A binder for this site on a Streptomyces DUF3168 domain-containing protein has to satisfy two kinds of chemistry at close quarters. Loops expose backbone groups and asparagine amides that need hydrogen-bond partners once water is displaced, while prolines and a neighbouring helix offer nonpolar surface.

The target sequence is: MPPVFPDVEAMVIDFLRDRLPNGVEFGTFVPHEYDGANPFVVVHRIGGFMNWPALDNATVEIEVWSDSREHGHDVAQLVVSELMGTRLTGQPFARVVVIAGLVYMVEDVTELSQWVSTYQISVRPERG

The starting nanobody is: EVQLVESGGGLVQAGGSLRLSCVASGIIVGDHSLAWYRQPPGNERDWVATIKGGLLLYADSVKGRFTVSRDNAKNTLYLQMNSLEPEDTATYYCWDQGTKIWGQGTLVTVSS

Structure prediction before any mutation:
Amino acid sequence: MPPVFPDVEAMVIDFLRDRLPNGVEFGTFVPHEYDGANPFVVVHRIGGFMNWPALDNATVEIEVWSDSREHGHDVAQLVVSELMGTRLTGQPFARVVVIAGLVYMVEDVTELSQWVSTYQISVRPERG
Amino acid sequence: EVQLVESGGGLVQAGGSLRLSCVASGIIVGDHSLAWYRQPPGNERDWVATIKGGLLLYADSVKGRFTVSRDNAKNTLYLQMNSLEPEDTATYYCWDQGTKIWGQGTLVTVSS
């Protein structure tokens, strides 16, 4: 039976939602009406490669949006800590590696703050 | 044993203010992610505010009116509630994310 790999974006969102403080919001894009008041974590799969049939090695970009550079940074540091951190017990990923650490950006139109980081996240198949 | 004990609830008129306290034992308040929830009569518990380190988060319905804070020396979490409205009537609970322990709650009633 050929392997089927899970939705890495959904896995990362569920993992972070369980571990970050209540009030932090998550998705694969920022809603049109987002005002920045509570930090919003966007998870994008932007590439990757497969080690068929054992691993899907996704390149995942994570953006932390907010109206506060400081609050955005605090949440972004928690994202890094949880994905890389000493609390790997119960984490669903075969491997997590930081490709690019936190970079601060301001979105041109809304002027909202963003903290962006990039990871290689490897996952095993759901069936195989 | 972890315990969270809320106090400061009561009856207040619309437009008024109250300060709720949550005294913790068995955890160090400054090291934990702590939250206030509220349960309006006949409804589910709703998240109100979170404090973790310097990070303060609020539900949309309370932004600008409520302020969460802590006093590490007293191991106590606070919720300052200003500009209260009847819709704020609820039992307010503090909650520790790490231990999943709830307090017993304190009733806030806002009259018209």

Every structure and outcome here is a computed prediction, with no affinity measurement behind it. Residues are numbered sequentially along each chain, not by an antibody scheme. Each step mutates the template, meaning the best design so far, and is compared with it.

In the starting model, the binder's Y37, W47, T50 and W95 gather around target N22, while Q97 in CDR3 hydrogen-bonds to the backbone of target L20. CDR2 stretches from the target helix bearing H71 and L78 to the target loop bearing N38 and P39.

The first step is L57M, at a CDR2 leucine resting against target G23 and P39. The variant scores above the starting design and becomes the template. Methionine keeps both contacts and adds target V24 and N38, probably because its flexible, unbranched chain fits between the two loops. Nearby, the backbone of binder G54 gains a hydrogen bond to target H71, and binder L55 shifts from target V75 to P39.

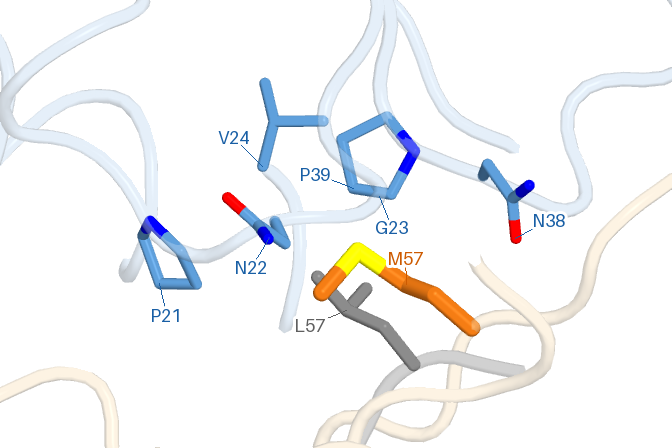
L57M near target G23, V24, N38 and P39, with the old side chain gray, the new one orange and target residues blue. Dashes in these pictures mark polar contacts in a single prediction; some don't hold up in repeat predictions, and the text doesn't count them.

G53A adds a methyl group to a CDR2 glycine that has no lasting contact with the target. It scores far below the template, and no reliable binding pose emerges. Contacts do not explain this, though the turn may need a backbone shape that only glycine adopts easily.

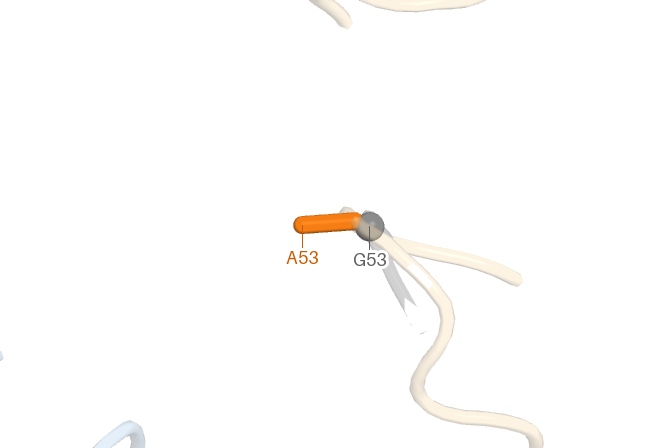
G53A overlaid on the template's pose, with no target residue close enough to draw.

Next door, G54S changes the glycine whose backbone bonds to target H71. This mutation scores above the template and is carried forward. Serine preserves the backbone bond and also hydrogen-bonds to H71 through its side chain, so the small hydroxyl plausibly reinforces an existing anchor.

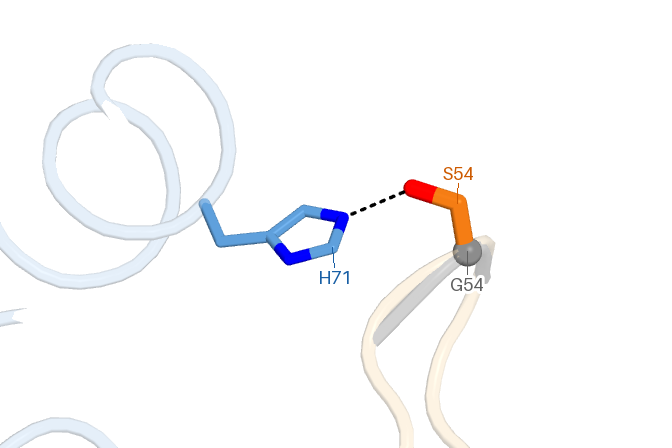
G54S beside target H71.

Y58Q replaces a CDR2 tyrosine that bonds to target N38 through its backbone. The result is about level with the template, which keeps tyrosine. Glutamine makes the same bond, suggesting that the aromatic ring contributes little.

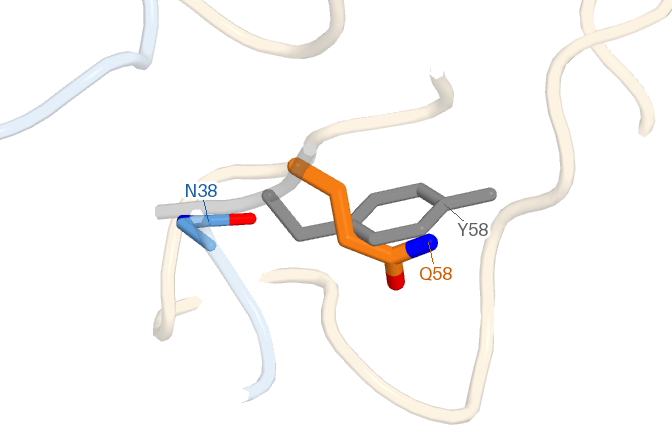
Y58Q beside target N38.

Y58P puts proline at that same backbone contact with target N38. The design scores far below the template and cannot be placed on the target with confidence. Proline lacks an amide hydrogen and restricts backbone angles, either of which could disrupt a main-chain interaction.

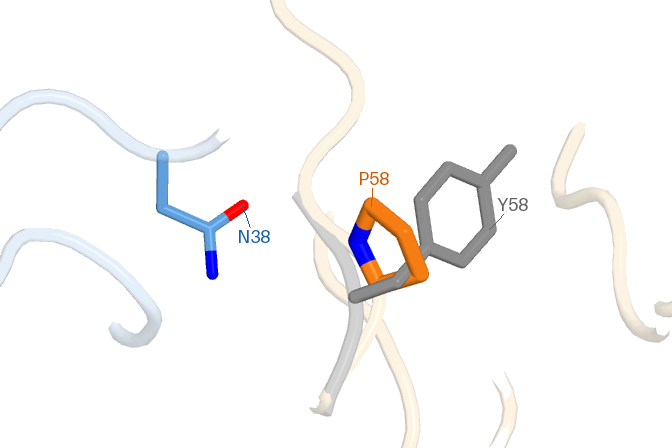
Y58P overlaid on the template's pose, beside target N38.

The next step pairs Y58T with Q97W, changing the partner of target N38 and a glutamine that now bonds to the backbone of target L20 and N22. Together they score far below the template, leaving the pose uncertain. A bulky indole may be unable to reproduce glutamine's bonds, but threonine's share cannot be separated out.

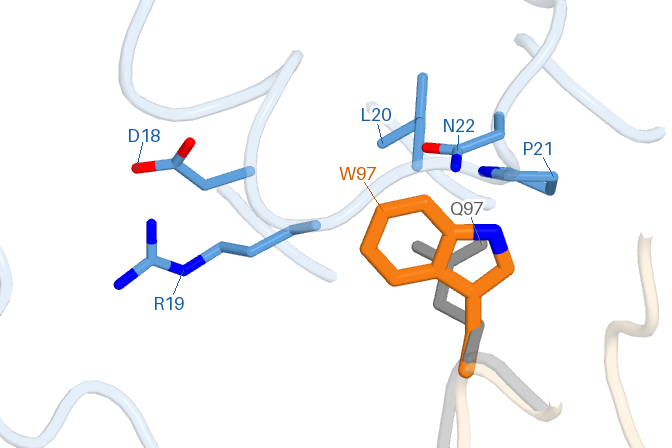
Q97W overlaid on the template's pose, along target D18 to N22.

K52I and Q97Y alter that glutamine again, along with a CDR2 lysine that lies against target P21 and L78 in the template. This pair scores below the template. Isoleucine retains the lysine's partners and adds target D74, while tyrosine leans on target L20 and P21 without the glutamine's hydrogen bonds. Binder S54 gains a bond to target E70 but loses its backbone bond to H71. The new contacts may not repay the lost bonds, although neither mutation is tested alone.

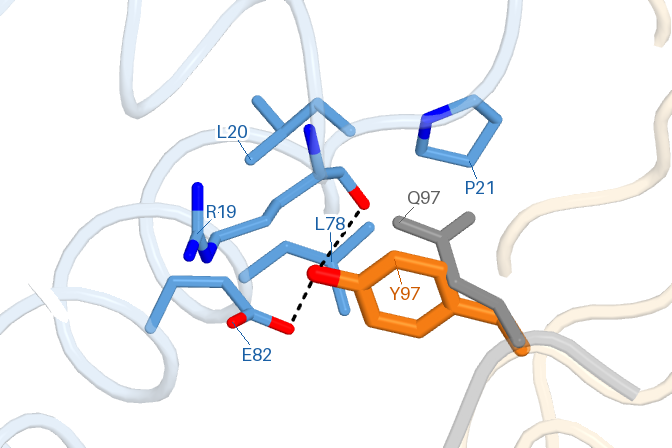
Q97Y near target R19, L20 and P21, with the template overlaid on the new pose.

M57V and W95F shrink two side chains: the methionine spanning target G23, V24, N38 and P39, and a CDR3 tryptophan that only grazes target N22. The variant scores far below the template, with no dependable pose. Valine may be too short to bridge the loops, or the tryptophan may support the binder's own structure.

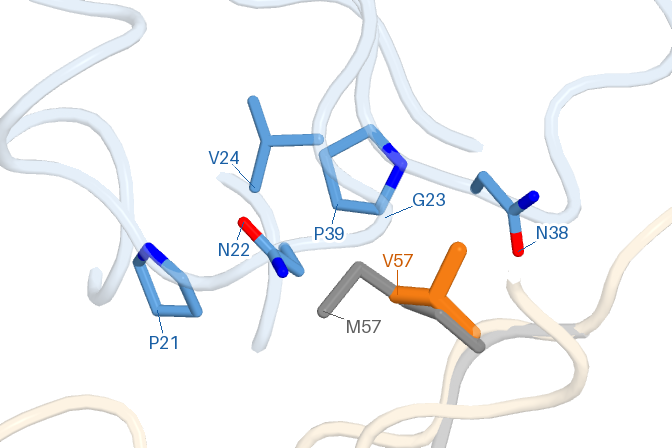
M57V overlaid on the template's pose, near target G23, V24, N38 and P39.

L34I, at a CDR1 position with no steady target contact, comes with K52F, at the lysine touching target P21 and L78. Scoring above the template, the pair is adopted. Phenylalanine meets the same two residues, and I34 stays off the target. Binder S33 now touches target P21 and binder Q97 bonds to the backbone of target R19, while binder T50 loses some packing against target N22. An aromatic ring plausibly suits a proline and leucine patch better than a charged lysine does, but L34I may contribute indirectly.

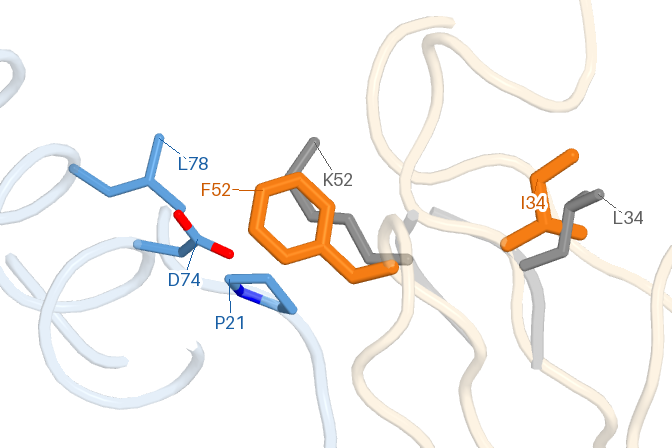
K52F and L34I, with target P21, D74 and L78.

M57Q gives the methionine lying across target G23, V24, N38 and P39 a polar replacement of similar length. It scores far below the template and yields no trustworthy pose. Reach alone seems insufficient, perhaps because an amide here would shed water without finding hydrogen bonds in return.

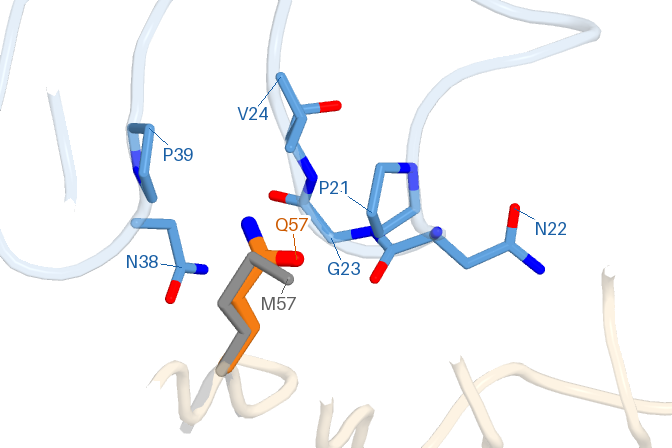
M57Q overlaid on the template's pose, near target G23, V24, N38 and P39.

V29I enlarges a CDR1 valine that makes no regular contact with the target. Variant and template score about the same, so valine stays. Isoleucine finds no partner either, as might be expected of a conservative change outside the interface.

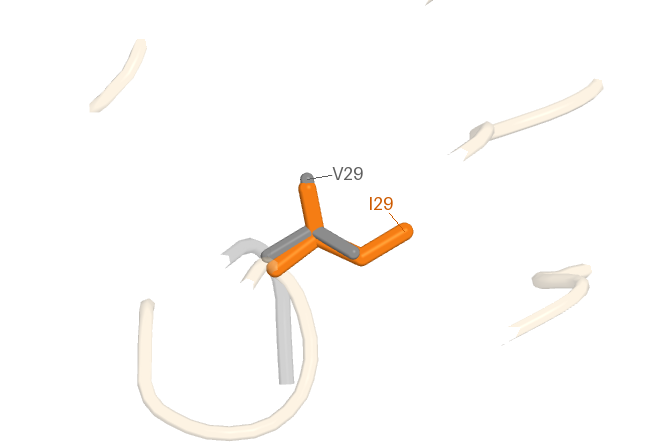
V29I, with no target residue near enough to show.

L55Y introduces a phenol ring where a CDR2 leucine sits against target P39 and H71. This scores far below the template, and the binding geometry is unresolved. Either the ring's bulk or its polar hydroxyl could be responsible.

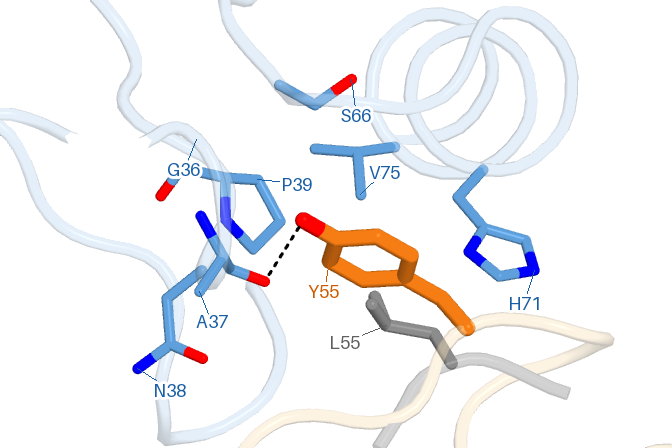
L55Y near target N38, P39, H71 and V75.

L55F places a ring without the hydroxyl at the same contact with target P39 and H71. It too scores far below the template, without a convincing pose. Taken together, the two steps suggest that the trouble is size or shape, with a large flat ring fitting poorly where leucine sits.

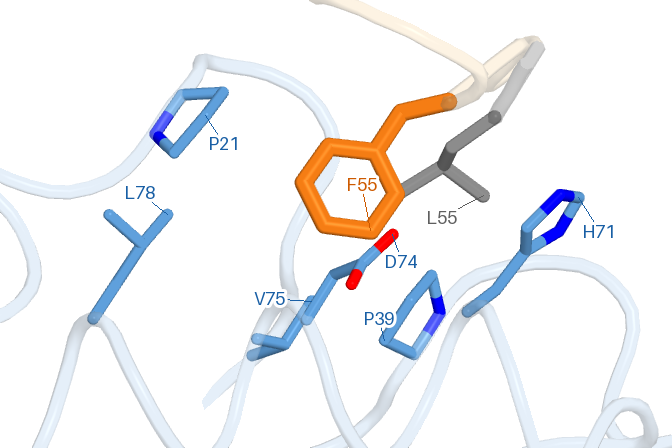
L55F near target P39, H71, V75 and L78.

T50I changes the CDR2 threonine that hydrogen-bonds to the backbone of target N22. The mutant scores far below the template, and its placement is doubtful. Isoleucine keeps threonine's branching but has no hydroxyl, so it probably leaves a target backbone group unpaired while adding bulk.

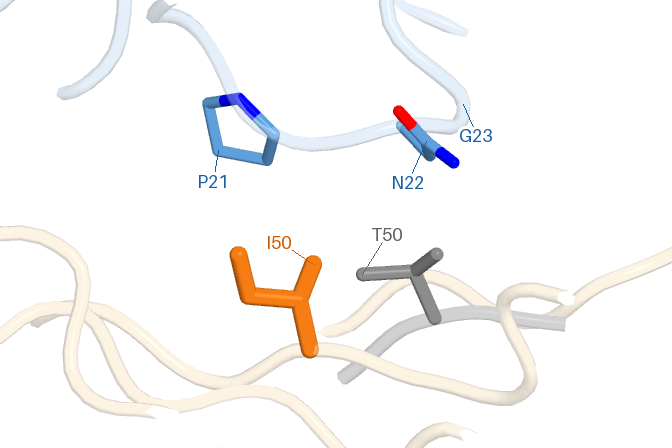
T50I beside target P21, N22 and G23.

T50Y and F52M together replace that partner of target N22 and the ring covering target P21 and L78. The combination scores far below the template, with no well-defined pose. Tyrosine carries its hydroxyl much farther out than threonine does, likely too far for the same bond. Losing the ring at 52 may also matter.

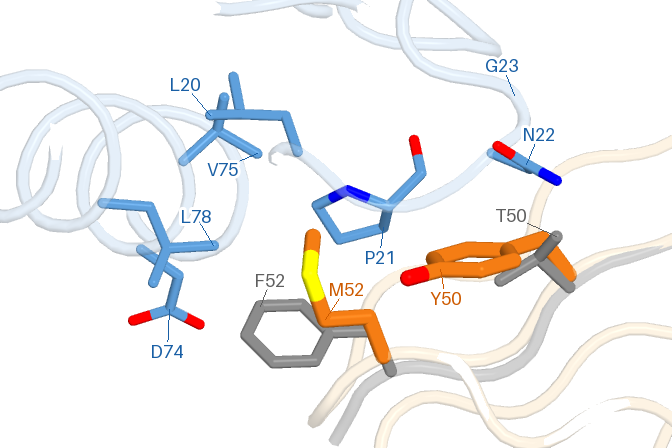
T50Y and F52M overlaid on the template's pose, near target P21, N22 and L78.

I28T and Y58K combine a CDR1 position that has no stable target contact with the one whose backbone bonds to target N38. This design scores above the template and takes its place. Lysine keeps the backbone bond, and T28 remains out of contact. Elsewhere, binder T50 regains its packing against target N22, and binder Q97 trades its bond to target R19 for contact with P21. These small shifts do not clearly explain the gain, and neither mutation can be credited alone.

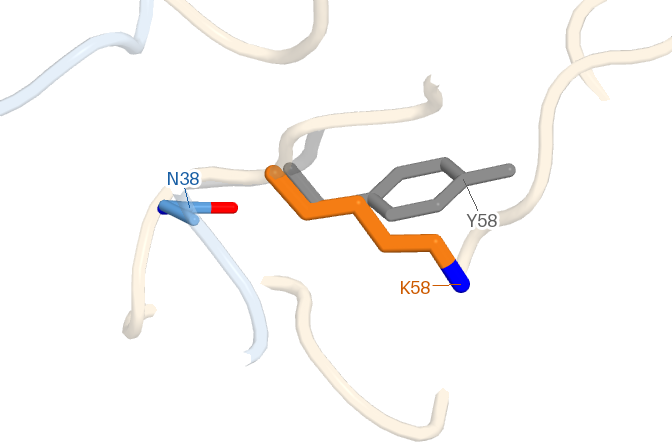
Y58K beside target N38.

S33H and S54N enlarge two serines, the first touching target P21 and the second bonding to target H71. The result scores far below the template and lacks a credible pose. Crowding at either position is a reasonable guess, as is loss of the hydroxyl's bond to H71.

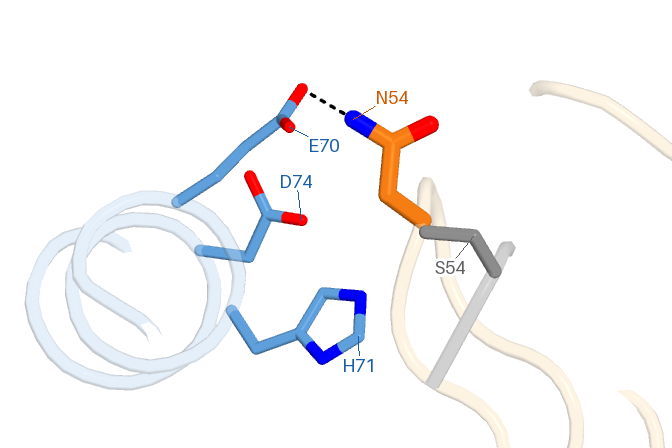
S54N near target E70, H71 and D74.

M57L restores the original leucine where methionine contacts target G23, V24, N38 and P39. The reversion scores below the template, so methionine stays. Leucine now reaches the same residues and binder L55 picks up target V75, but binder S54 loses its side-chain bond to target H71 and binder Q97 slips off target P21. Methionine's advantage may therefore lie partly in how it seats the rest of the interface.

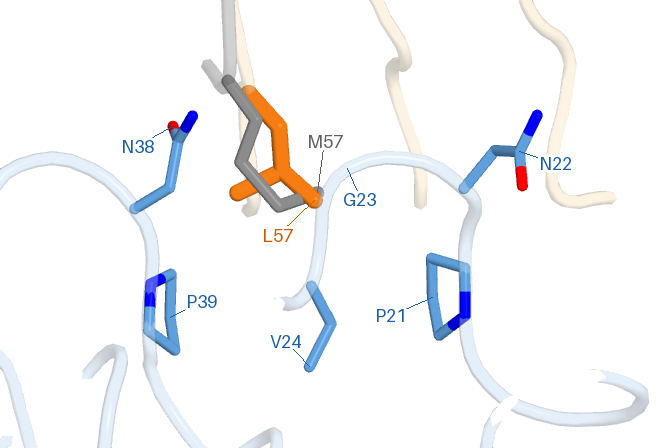
M57L near target G23, V24, N38 and P39.

The best design overall carries I28T, L34I, K52F, G54S, L57M and Y58K. It scores far above the starting nanobody, and its interface is predicted with confidence.

Its sequence is: EVQLVESGGGLVQAGGSLRLSCVASGITVGDHSIAWYRQPPGNERDWVATIFGSLLMKADSVKGRFTVSRDNAKNTLYLQMNSLEPEDTATYYCWDQGTKIWGQGTLVTVSS

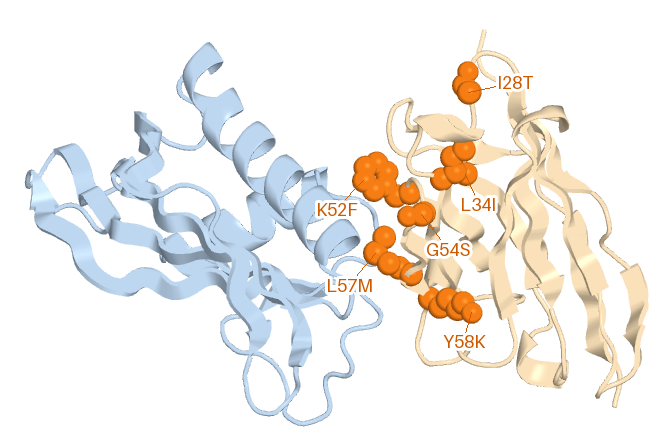
The final complex, with the target pale blue, the binder pale orange and side chains that differ from the start as orange spheres.

For this target, the predictions favor a binder whose CDR2 combines closely fitted nonpolar side chains with small polar ones. Flexible M57 bridges the target loops at G23 and V24 and at N38 and P39. Aliphatic L55 sits against target P39 and H71, and F52, adopted together with I34, covers target P21 and L78. The hydroxyls of T50 and S54 bond to the target's N22 backbone and H71 respectively, while position 58 holds target N38 through its main chain and accepts tyrosine, glutamine or lysine. Outside CDR2, binder Q97 offers an amide to the backbone of target L20 and N22, binder S33 touches target P21, and framework Y37 and W47, never varied here, flank target N22.

The predictions disfavor alanine in place of binder G53, aromatic rings at 55, glutamine or leucine at 57, isoleucine at 50 and proline at 58. They also suggest caution with aromatics at 50 or 97, valine at 57 and larger residues at 33 or 54, although that evidence comes only from paired mutations.